Changing a minibinder against a Pseudomonas SGNH esterase domain

The target is an SGNH hydrolase-type esterase domain-containing protein from Pseudomonas.

Target sequence: MKKFLLFILALASTTAFADVQHTRCIIAGDSIQTYVYAKGRAGDASKLTASLIPTMTNVSIANMSGGGQRMASGGTPGWGLVENLQALWYVTGSKQPDCMIITLGTNDWGSPEIGLKEYADSYKKVIDYSKDKGVTVVCVLPTWNKEEKVLKPHADGEWTIQQFRDEASKVCGDEGLKIFDPTKIGLKPSDFPDGLHMGAHGHQIFAKAFVKQMQEWKIFPSKA

Starting minibinder sequence: KKIKTDDGEEMTEEEVEEEIEKTKEEMEELAEEIDELLPKISPKQVEEAEEVLKFIERLIKKAKSLSQLKWLLRILKLMVKNLRASAKK

Structure prediction before any mutation:
Amino acid sequence: MKKFLLFILALASTTAFADVQHTRCIIAGDSIQTYVYAKGRAGDASKLTASLIPTMTNVSIANMSGGGQRMASGGTPGWGLVENLQALWYVTGSKQPDCMIITLGTNDWGSPEIGLKEYADSYKKVIDYSKDKGVTVVCVLPTWNKEEKVLKPHADGEWTIQQFRDEASKVCGDEGLKIFDPTKIGLKPSDFPDGLHMGAHGHQIFAKAFVKQMQEWKIFPSKA
Amino acid sequence: KKIKTDDGEEMTEEEVEEEIEKTKEEMEELAEEIDELLPKISPKQVEEAEEVLKFIERLIKKAKSLSQLKWLLRILKLMVKNLRASAKK
């Protein structure tokens, strides 16, 4: 009887095919996603959220975040995600990722020339582009060092960070998108040693909570 | 006297200017490699690459910070990687 040998061969083939399949996502963020705070210096990049996700899952992350990056361009053309999305997709080796993870708004809030309307309109345009291409969009709300700074206006701006968070939530909610709120995942003030950027521990908390939520939403595979 | 860049690094103004010039030189080298790779890929791929290059060139002219230039340099490096892969097919 040769049926047992055929069964073993079929199992091996199934395992081999599973090993080459994985989800590809882009993170489009700012310095909060490019910087592991270490005493005023950039720390070990292997400890970034974007670096940790592939160690917990079979999802590959193209971290296309940059210091000072915004959703809107304001008076600085080409620095807003709204203007560079097509180029961003080209350079990740595909015109179309499986998912786009947007984590922008802190630098919009920090830019006096950008108001809530331009932020929301730019966010909507990015969502519309992505939906047209069949790309799954996940919205990550801007975060800040907790209670005190979230409630205060930026010194030179008209708007609070909470107003930008509310605007992102509204735009994404109106589009039926999944919304991840980093202020609800157990980050503490000590995880933002300079009041803005996360250290290695903060990135690990963020990555663990984010992976769990993305798996519950079935955007990331449930089994790594 | 040090300033804090958009990426959160502390550098003197002189160090920032030196890194800007170094970054621009590296971008020029990558642009030369892109020119060498374009004849080796399909016409449709050339059309797509040239559209992205025109966009990048506009951004380089308008870049006002080291962080913007470094992000554009990273984009060019990834573009070269994609073009190398396409040229081998």

All structures and binding effects here are predictions drawn from computer-modelled interfaces, not measurements.

Trial 1. V52A shortens Val52 in the binder's second helix, which rests against the target's Ala87 and Tyr90. For this binder, the change is predicted to hinder binding. The variant cannot be placed reliably on the target, but losing two methyl groups probably leaves a hydrophobic gap. The starting design remains the current lead.

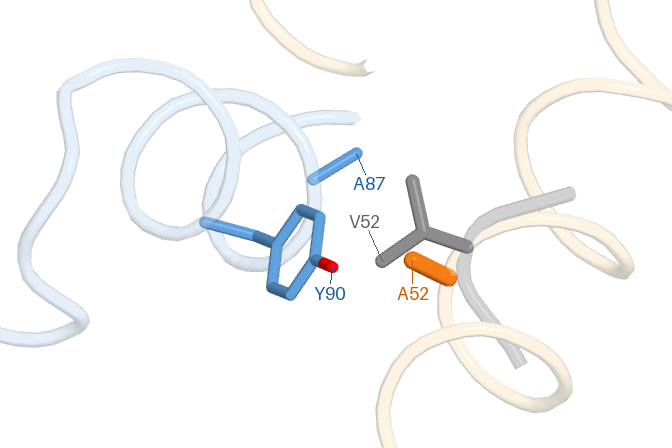
V52A, overlaid on the earlier pose near Ala87 and Tyr90, with the old side chain gray, the new one orange and target residues blue. Each close-up shows one of several predicted models, with close polar atoms joined by dashes; a bond that most other predictions lack is treated as absent in the text.

Trial 2. L78F puts an aromatic ring in the binder's third helix, where Leu78 lies against the target's Met64 and Val91. The L78F variant loses predicted affinity and is dropped. Its position on the target is uncertain, so contacts offer no explanation, though extra hydrophobic bulk alone appears insufficient.

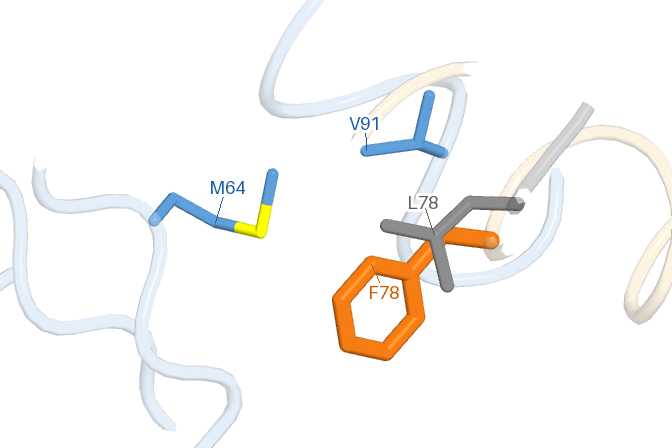
L78F beside the target's Met64 and Val91.

Trial 3. E48R reverses the charge of the binder's Glu48, which grazes the target's Tyr90, and N82Q lengthens its Asn82, which hydrogen-bonds to the backbone of Tyr90 and Val91. In the model, it seems that this variant binds far less strongly than the current lead. No dependable pose emerges. An amide one carbon longer may overshoot those backbone partners, but the arginine could also be responsible.

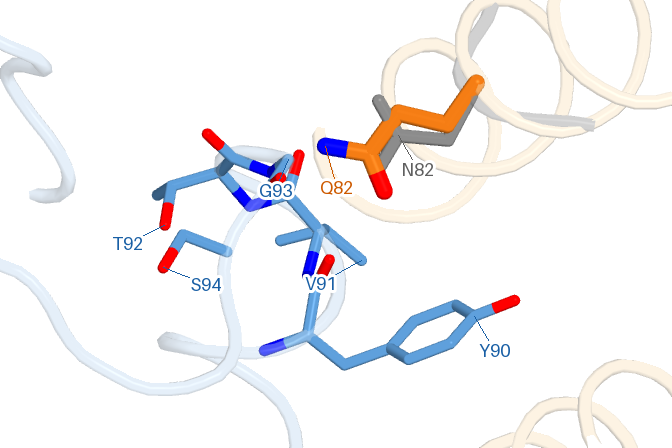
N82Q, overlaid on the earlier pose near target residues Tyr90 to Ser94.

Trial 4. E10L replaces the binder's Glu10, a strand residue just brushing the target's Gly40. A49W and M79Y enlarge its Ala49 and Met79, which respectively skim and press against the target's Tyr90. With these changes, the binder is expected to bind much less tightly. The model settles on no clear arrangement; two new rings may crowd Tyr90, though no change is tested alone.

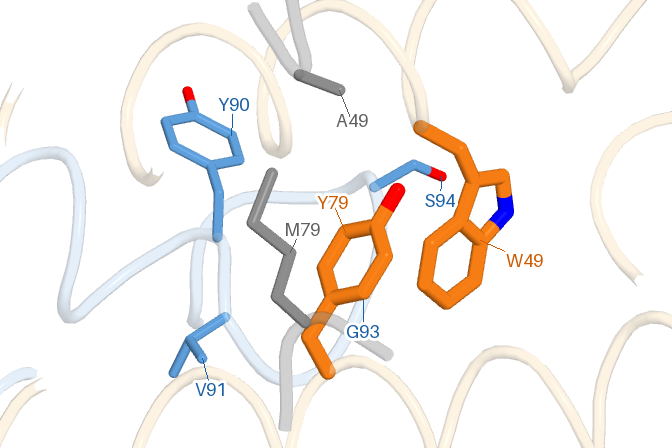
M79Y and A49W near the target's Tyr90, Val91 and Ser94.

Trial 5. L78Y again replaces the binder's Leu78, which contacts the target's Met64 and Val91. Adding L78Y should make binding tighter, according to the model, and the variant becomes the current lead. Tyr78 keeps both partners and reaches Ala62 on the target's strand. The binder's Asn82 also gains the target's Gly93, while its Ile75 loses Val91. Since phenylalanine fared worse, the hydroxyl probably matters, perhaps by suiting a partly exposed edge, although no hydrogen bond from it appears.

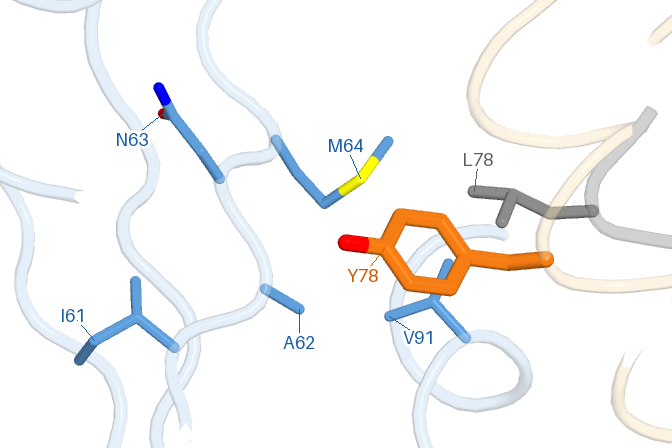
L78Y beside the target's Ala62, Met64 and Val91.

Trial 6. E10K reverses the charge of the binder's Glu10, whose backbone now hydrogen-bonds with that of the target's Gly40. E48Q neutralizes its Glu48, at the fringe of the target's Tyr90. On evaluation, this binder is predicted to bind far more weakly than the current lead. The Gly40 bond survives, Gln48 bonds to the target's Ser94 backbone, and the binder's Glu9 and Val52 gain contacts. However, its Asp6 leaves the target's Gly67, and its Asp7 loses hydrogen bonds to Thr34 and Gly67. Releasing that loop may cost more than the new contacts supply.

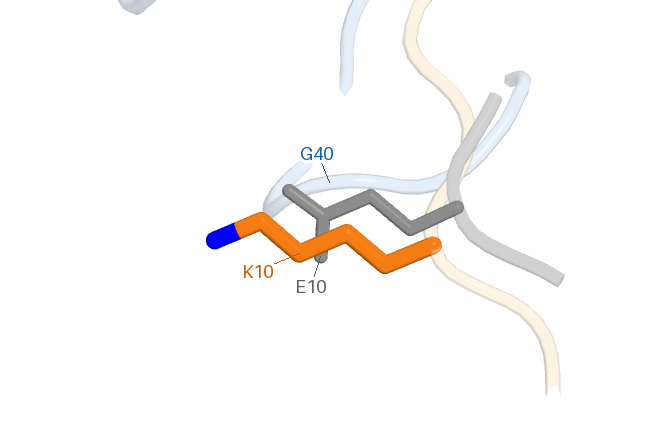
E10K next to the target's Gly40.

Trial 7. D6L, W71I and N82K alter three binder residues. Asp6 sits against the target's Gly67, and Asn82 bonds to the backbone of Tyr90 and Val91 and touches Gly93. Trp71 bonds to the target's Met64 backbone and contacts Met64, Gly66, Trp79, Asn84 and Leu88. For this binder, the combination is predicted to hinder binding severely. No trustworthy pose results. Losing the tryptophan is a plausible cause, since isoleucine has neither its broad surface nor its hydrogen-bonding NH, but the other changes may contribute.

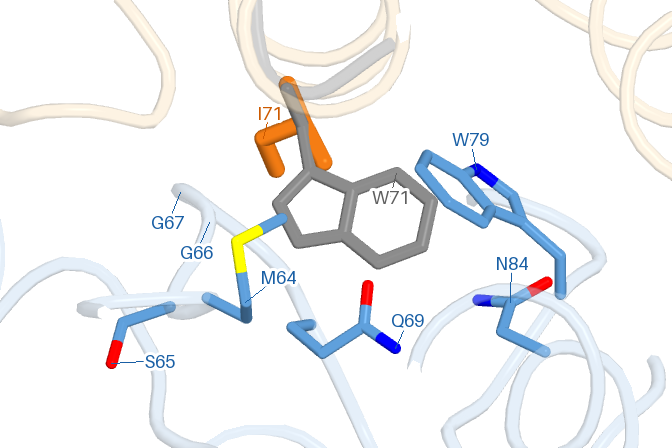
W71I, overlaid on the earlier pose near the target's Met64, Gly66, Trp79 and Asn84.

Trial 8. K4E reverses the charge of the binder's Lys4, which barely reaches the target's Asp194. D7Y replaces its Asp7, hydrogen-bonded to Thr34 and the Gly67 backbone, and N82Q again lengthens its amide bonded to Tyr90 and Val91. This variant loses a great deal of predicted affinity. Its placement is unresolved, but it plausibly disturbs two polar anchors while bringing a negative charge near Asp194.

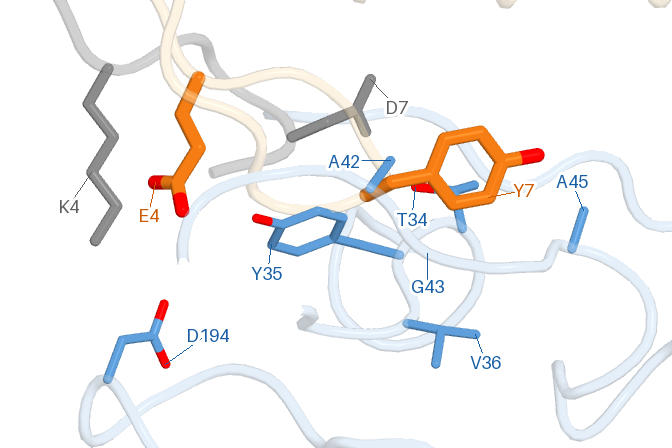
D7Y and K4E, overlaid on the earlier pose near the target's Thr34 and Asp194.

Trial 9. D6A trims the binder's Asp6, which lies on the target's Gly67, and Q68H replaces its Gln68, a third-helix residue against the target's Trp79. It seems from the model that this variant binds more strongly than the current lead, which it replaces. Ala6 keeps Gly67, while His68 keeps Trp79 and adds a hydrogen bond to the target's Asn84. The binder's Leu59 also meets Asn84 and its Ser67 bonds to the Gly67 backbone, although its Tyr78 loses Met64. Histidine may suit this spot by offering both a flat ring and polar nitrogens, but shedding the aspartate's charge could also help.

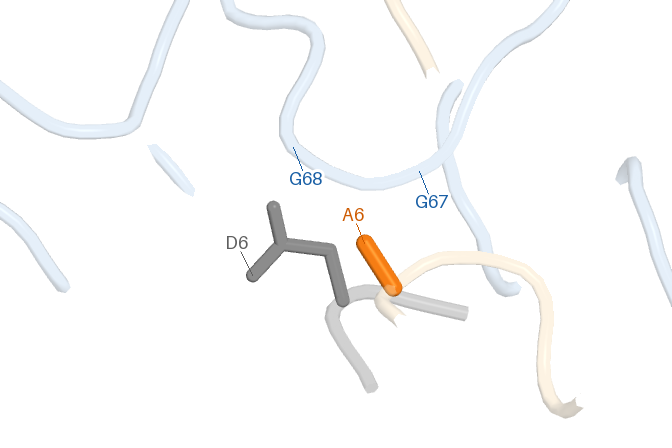
D6A beside the target's Gly67 and Gly68.

Trial 10. A6V enlarges the binder's Ala6, in the loop resting on the target's Gly67. With A6V, the binder is expected to bind less tightly, so alanine stays. Val6 still touches Gly67, and the binder's Arg74 gains the target's Met64, so the contacts do not explain the decline. A branched side chain may fit this loop less comfortably.

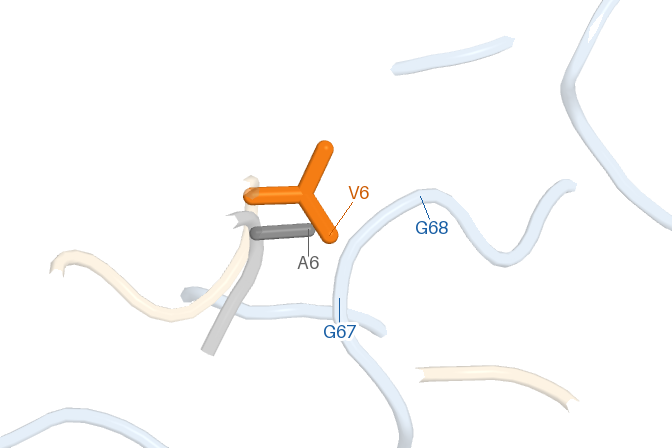
A6V beside the target's Gly67 and Gly68.

Trial 11. K44E, Q45E and E48I change the binder's Lys44, Gln45 and Glu48, second-helix residues with no consistent target contact. Adding these changes should make predicted binding tighter, and all three enter the current lead. Glu45 hydrogen-bonds to the target's Tyr90 and contacts both Tyr90 and Ser94, Ile48 meets Ser94, and Glu44 stays out of contact. The binder's Arg74, Ile75 and Tyr78 also pick up the target's Met64, Val91 and Ala62, respectively. The gain may come from extending the interface around Tyr90, whose hydroxyl suits a carboxylate, though no single change can be credited.

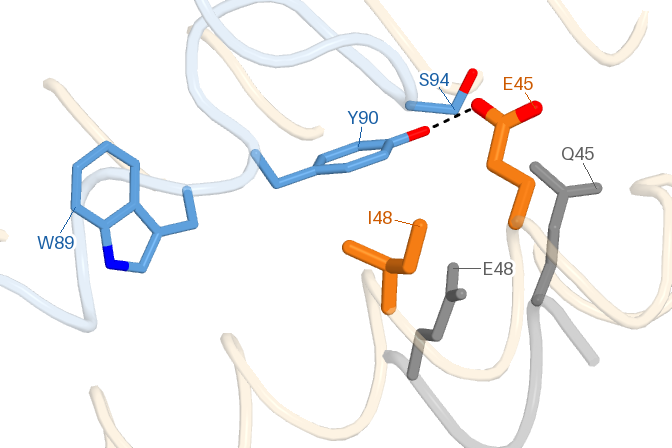
Q45E and E48I near the target's Trp89, Tyr90 and Ser94.

Trial 12. A49E adds a charge at the binder's Ala49, which abuts the target's Tyr90. I75L reshapes its Ile75, nestled among the target's Met64, Ala87, Leu88 and Val91. Once evaluated, this binder is predicted to bind more weakly than the current lead. Glu49 only grazes Tyr90, the binder's Glu45 and Leu83 lose that ring, and Leu75 retains just Ala87 and Val91. Both patches appear to loosen, so either change could be at fault.

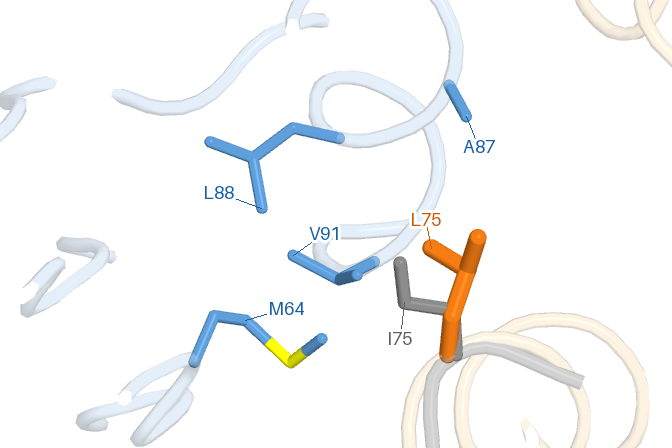
I75L among the target's Met64, Ala87, Leu88 and Val91.

Trial 13. E45Y, V52W and M79Y put aromatic rings at three binder positions touching the target's Tyr90. Glu45 also hydrogen-bonds to it and contacts Ser94, while Val52 also meets Ala87 and Trp89. For this binder, the trio is expected to hinder binding greatly. The model finds no convincing pose, perhaps because an already well-surrounded tyrosine leaves no room for so much bulk.

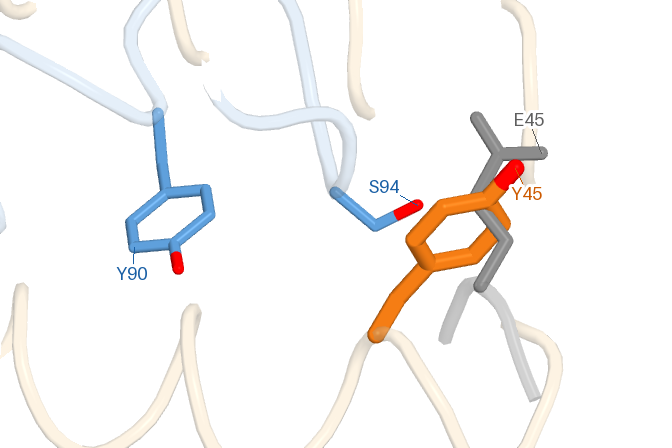
E45Y near the target's Tyr90 and Ser94.

Trial 14. I56S makes the binder's Ile56, on the target's Ala87, small and polar. Y78F removes the hydroxyl from its Tyr78, which lies on Ala62, Met64 and Val91, and M79F replaces its Met79, against Tyr90. This variant suffers a large loss of predicted affinity and cannot be positioned with confidence. That fits the earlier preference for tyrosine over phenylalanine at 78, although lost hydrophobic surface at 56 or crowding at 79 could matter as much.

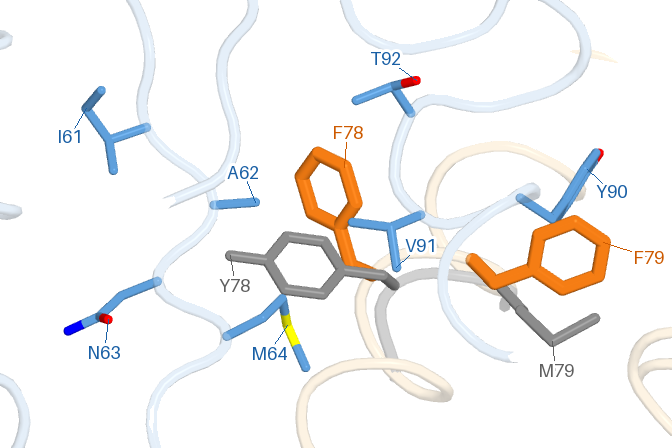
Y78F and M79F, overlaid on the earlier pose near the target's Ala62, Met64, Tyr90 and Val91.

Trial 15. E45K reverses the charge of the binder's Glu45, bonded to the target's Tyr90. R74E does likewise at its Arg74, which bonds to the backbone of Asn63 and Ser65 and contacts Met64. L83Y enlarges its Leu83, another neighbour of Tyr90. The model suggests that this variant binds far less strongly than the current lead. No reliable pose is available, but glutamate cannot donate hydrogen bonds to backbone carbonyls as arginine can, making R74E one suspect among three.

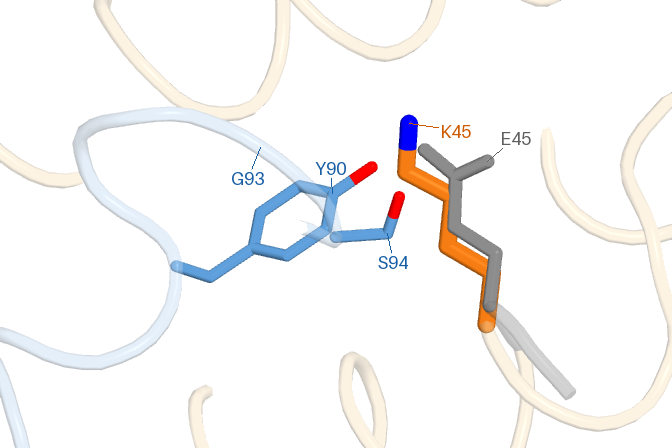
E45K, overlaid on the earlier pose near the target's Tyr90, Gly93 and Ser94.

Trial 16. I56V shortens the binder's Ile56, against the target's Ala87, and R58K replaces its Arg58, which has no lasting target contact. R74K swaps its Arg74, which holds the target's Asn63, Met64 and Ser65. With these changes, the binder is expected to bind more tightly, and it becomes the current lead. Val56 keeps Ala87, Lys74 keeps both backbone bonds and the Met64 contact, and Lys58 remains uninvolved. The only difference is that the binder's Ile75 loses the target's Val91, so the contacts leave the gain unexplained.

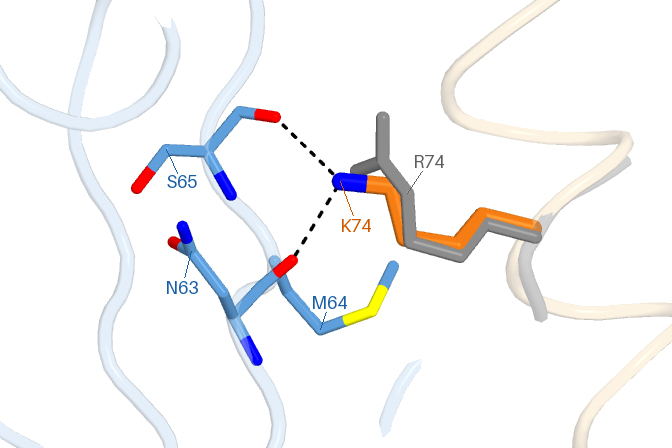
R74K beside the target's Asn63, Met64 and Ser65.

Trial 17. A49K places a long, charged side chain at the binder's Ala49, next to the target's Tyr90. Adding A49K should make binding much weaker, by the model's estimate, so it is dropped. Lys49 bonds to the Tyr90 backbone, but the binder's Glu45 trades its Tyr90 hydrogen bond for one to Ser94. Farther away, its Leu59 and Trp71 gain glycine contacts, while its Lys4 and Gly8 lose bonds to the target's Gly40 and Ala42 backbone. Accommodating lysine may shift the whole binder, consistent with the poor showing of variants carrying tryptophan or glutamate here.

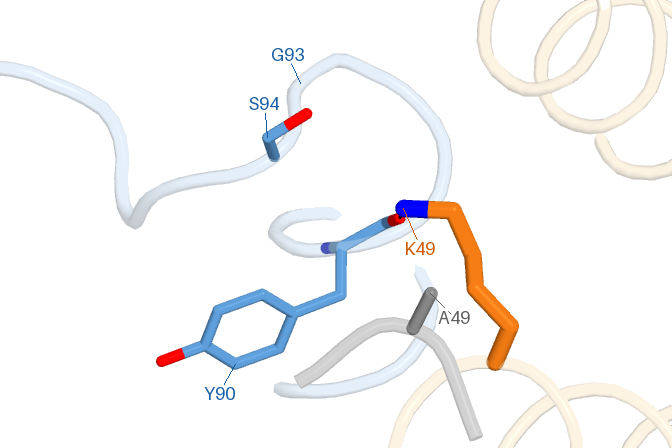
A49K near the target's Tyr90, Gly93 and Ser94.

The best design overall comes from trial 16 and carries D6A, K44E, Q45E, E48I, I56V, R58K, Q68H, R74K and L78Y. Its interface is modelled with confidence, and it is predicted to bind far better than the starting design.

Final sequence: KKIKTADGEEMTEEEVEEEIEKTKEEMEELAEEIDELLPKISPEEVEIAEEVLKFVEKLIKKAKSLSHLKWLLKILKYMVKNLRASAKK

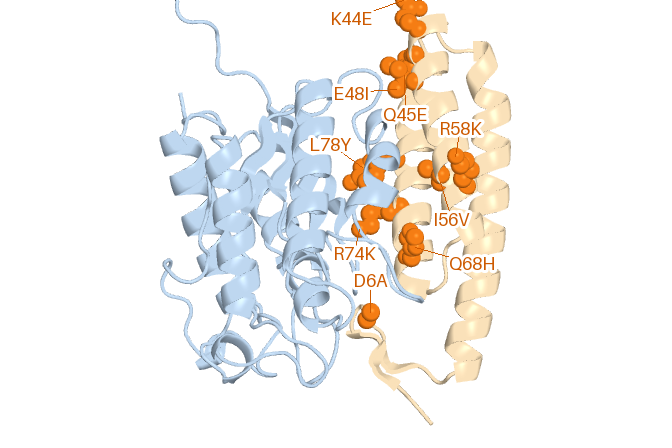
The final complex, with the target pale blue, the binder pale orange and side chains differing from the start as orange spheres.

The predictions favor a hydrophobic centre over the target's Met64, Ala87, Leu88 and Val91, supplied by the binder's Val52, Phe55, Val56, Trp71, Ile75 and Tyr78. Single changes support valine over alanine at 52 and tyrosine over leucine or phenylalanine at 78. Around the target's Tyr90, they favor alanine at binder position 49 and aliphatic side chains at 48, 79 and 83, with Glu45 as a hydrogen-bond partner.

They also favor polar binder groups matched to the target's backbone: Asp7 and Ser67 at Gly67, a positively charged donor such as Lys74 at Asn63 and Ser65, and Asn82 at Tyr90 and Val91. The binder's His68 bridges the target's Trp79 and Asn84, and its position 6 does better with alanine than valine. Many of these preferences rest on grouped changes or modelled contacts and remain tentative. The predictions disfavor extra rings around the target's Tyr90, long side chains at binder position 49, and new contacts that come at the expense of existing hydrogen bonds from the binder's N-terminal strands and loop.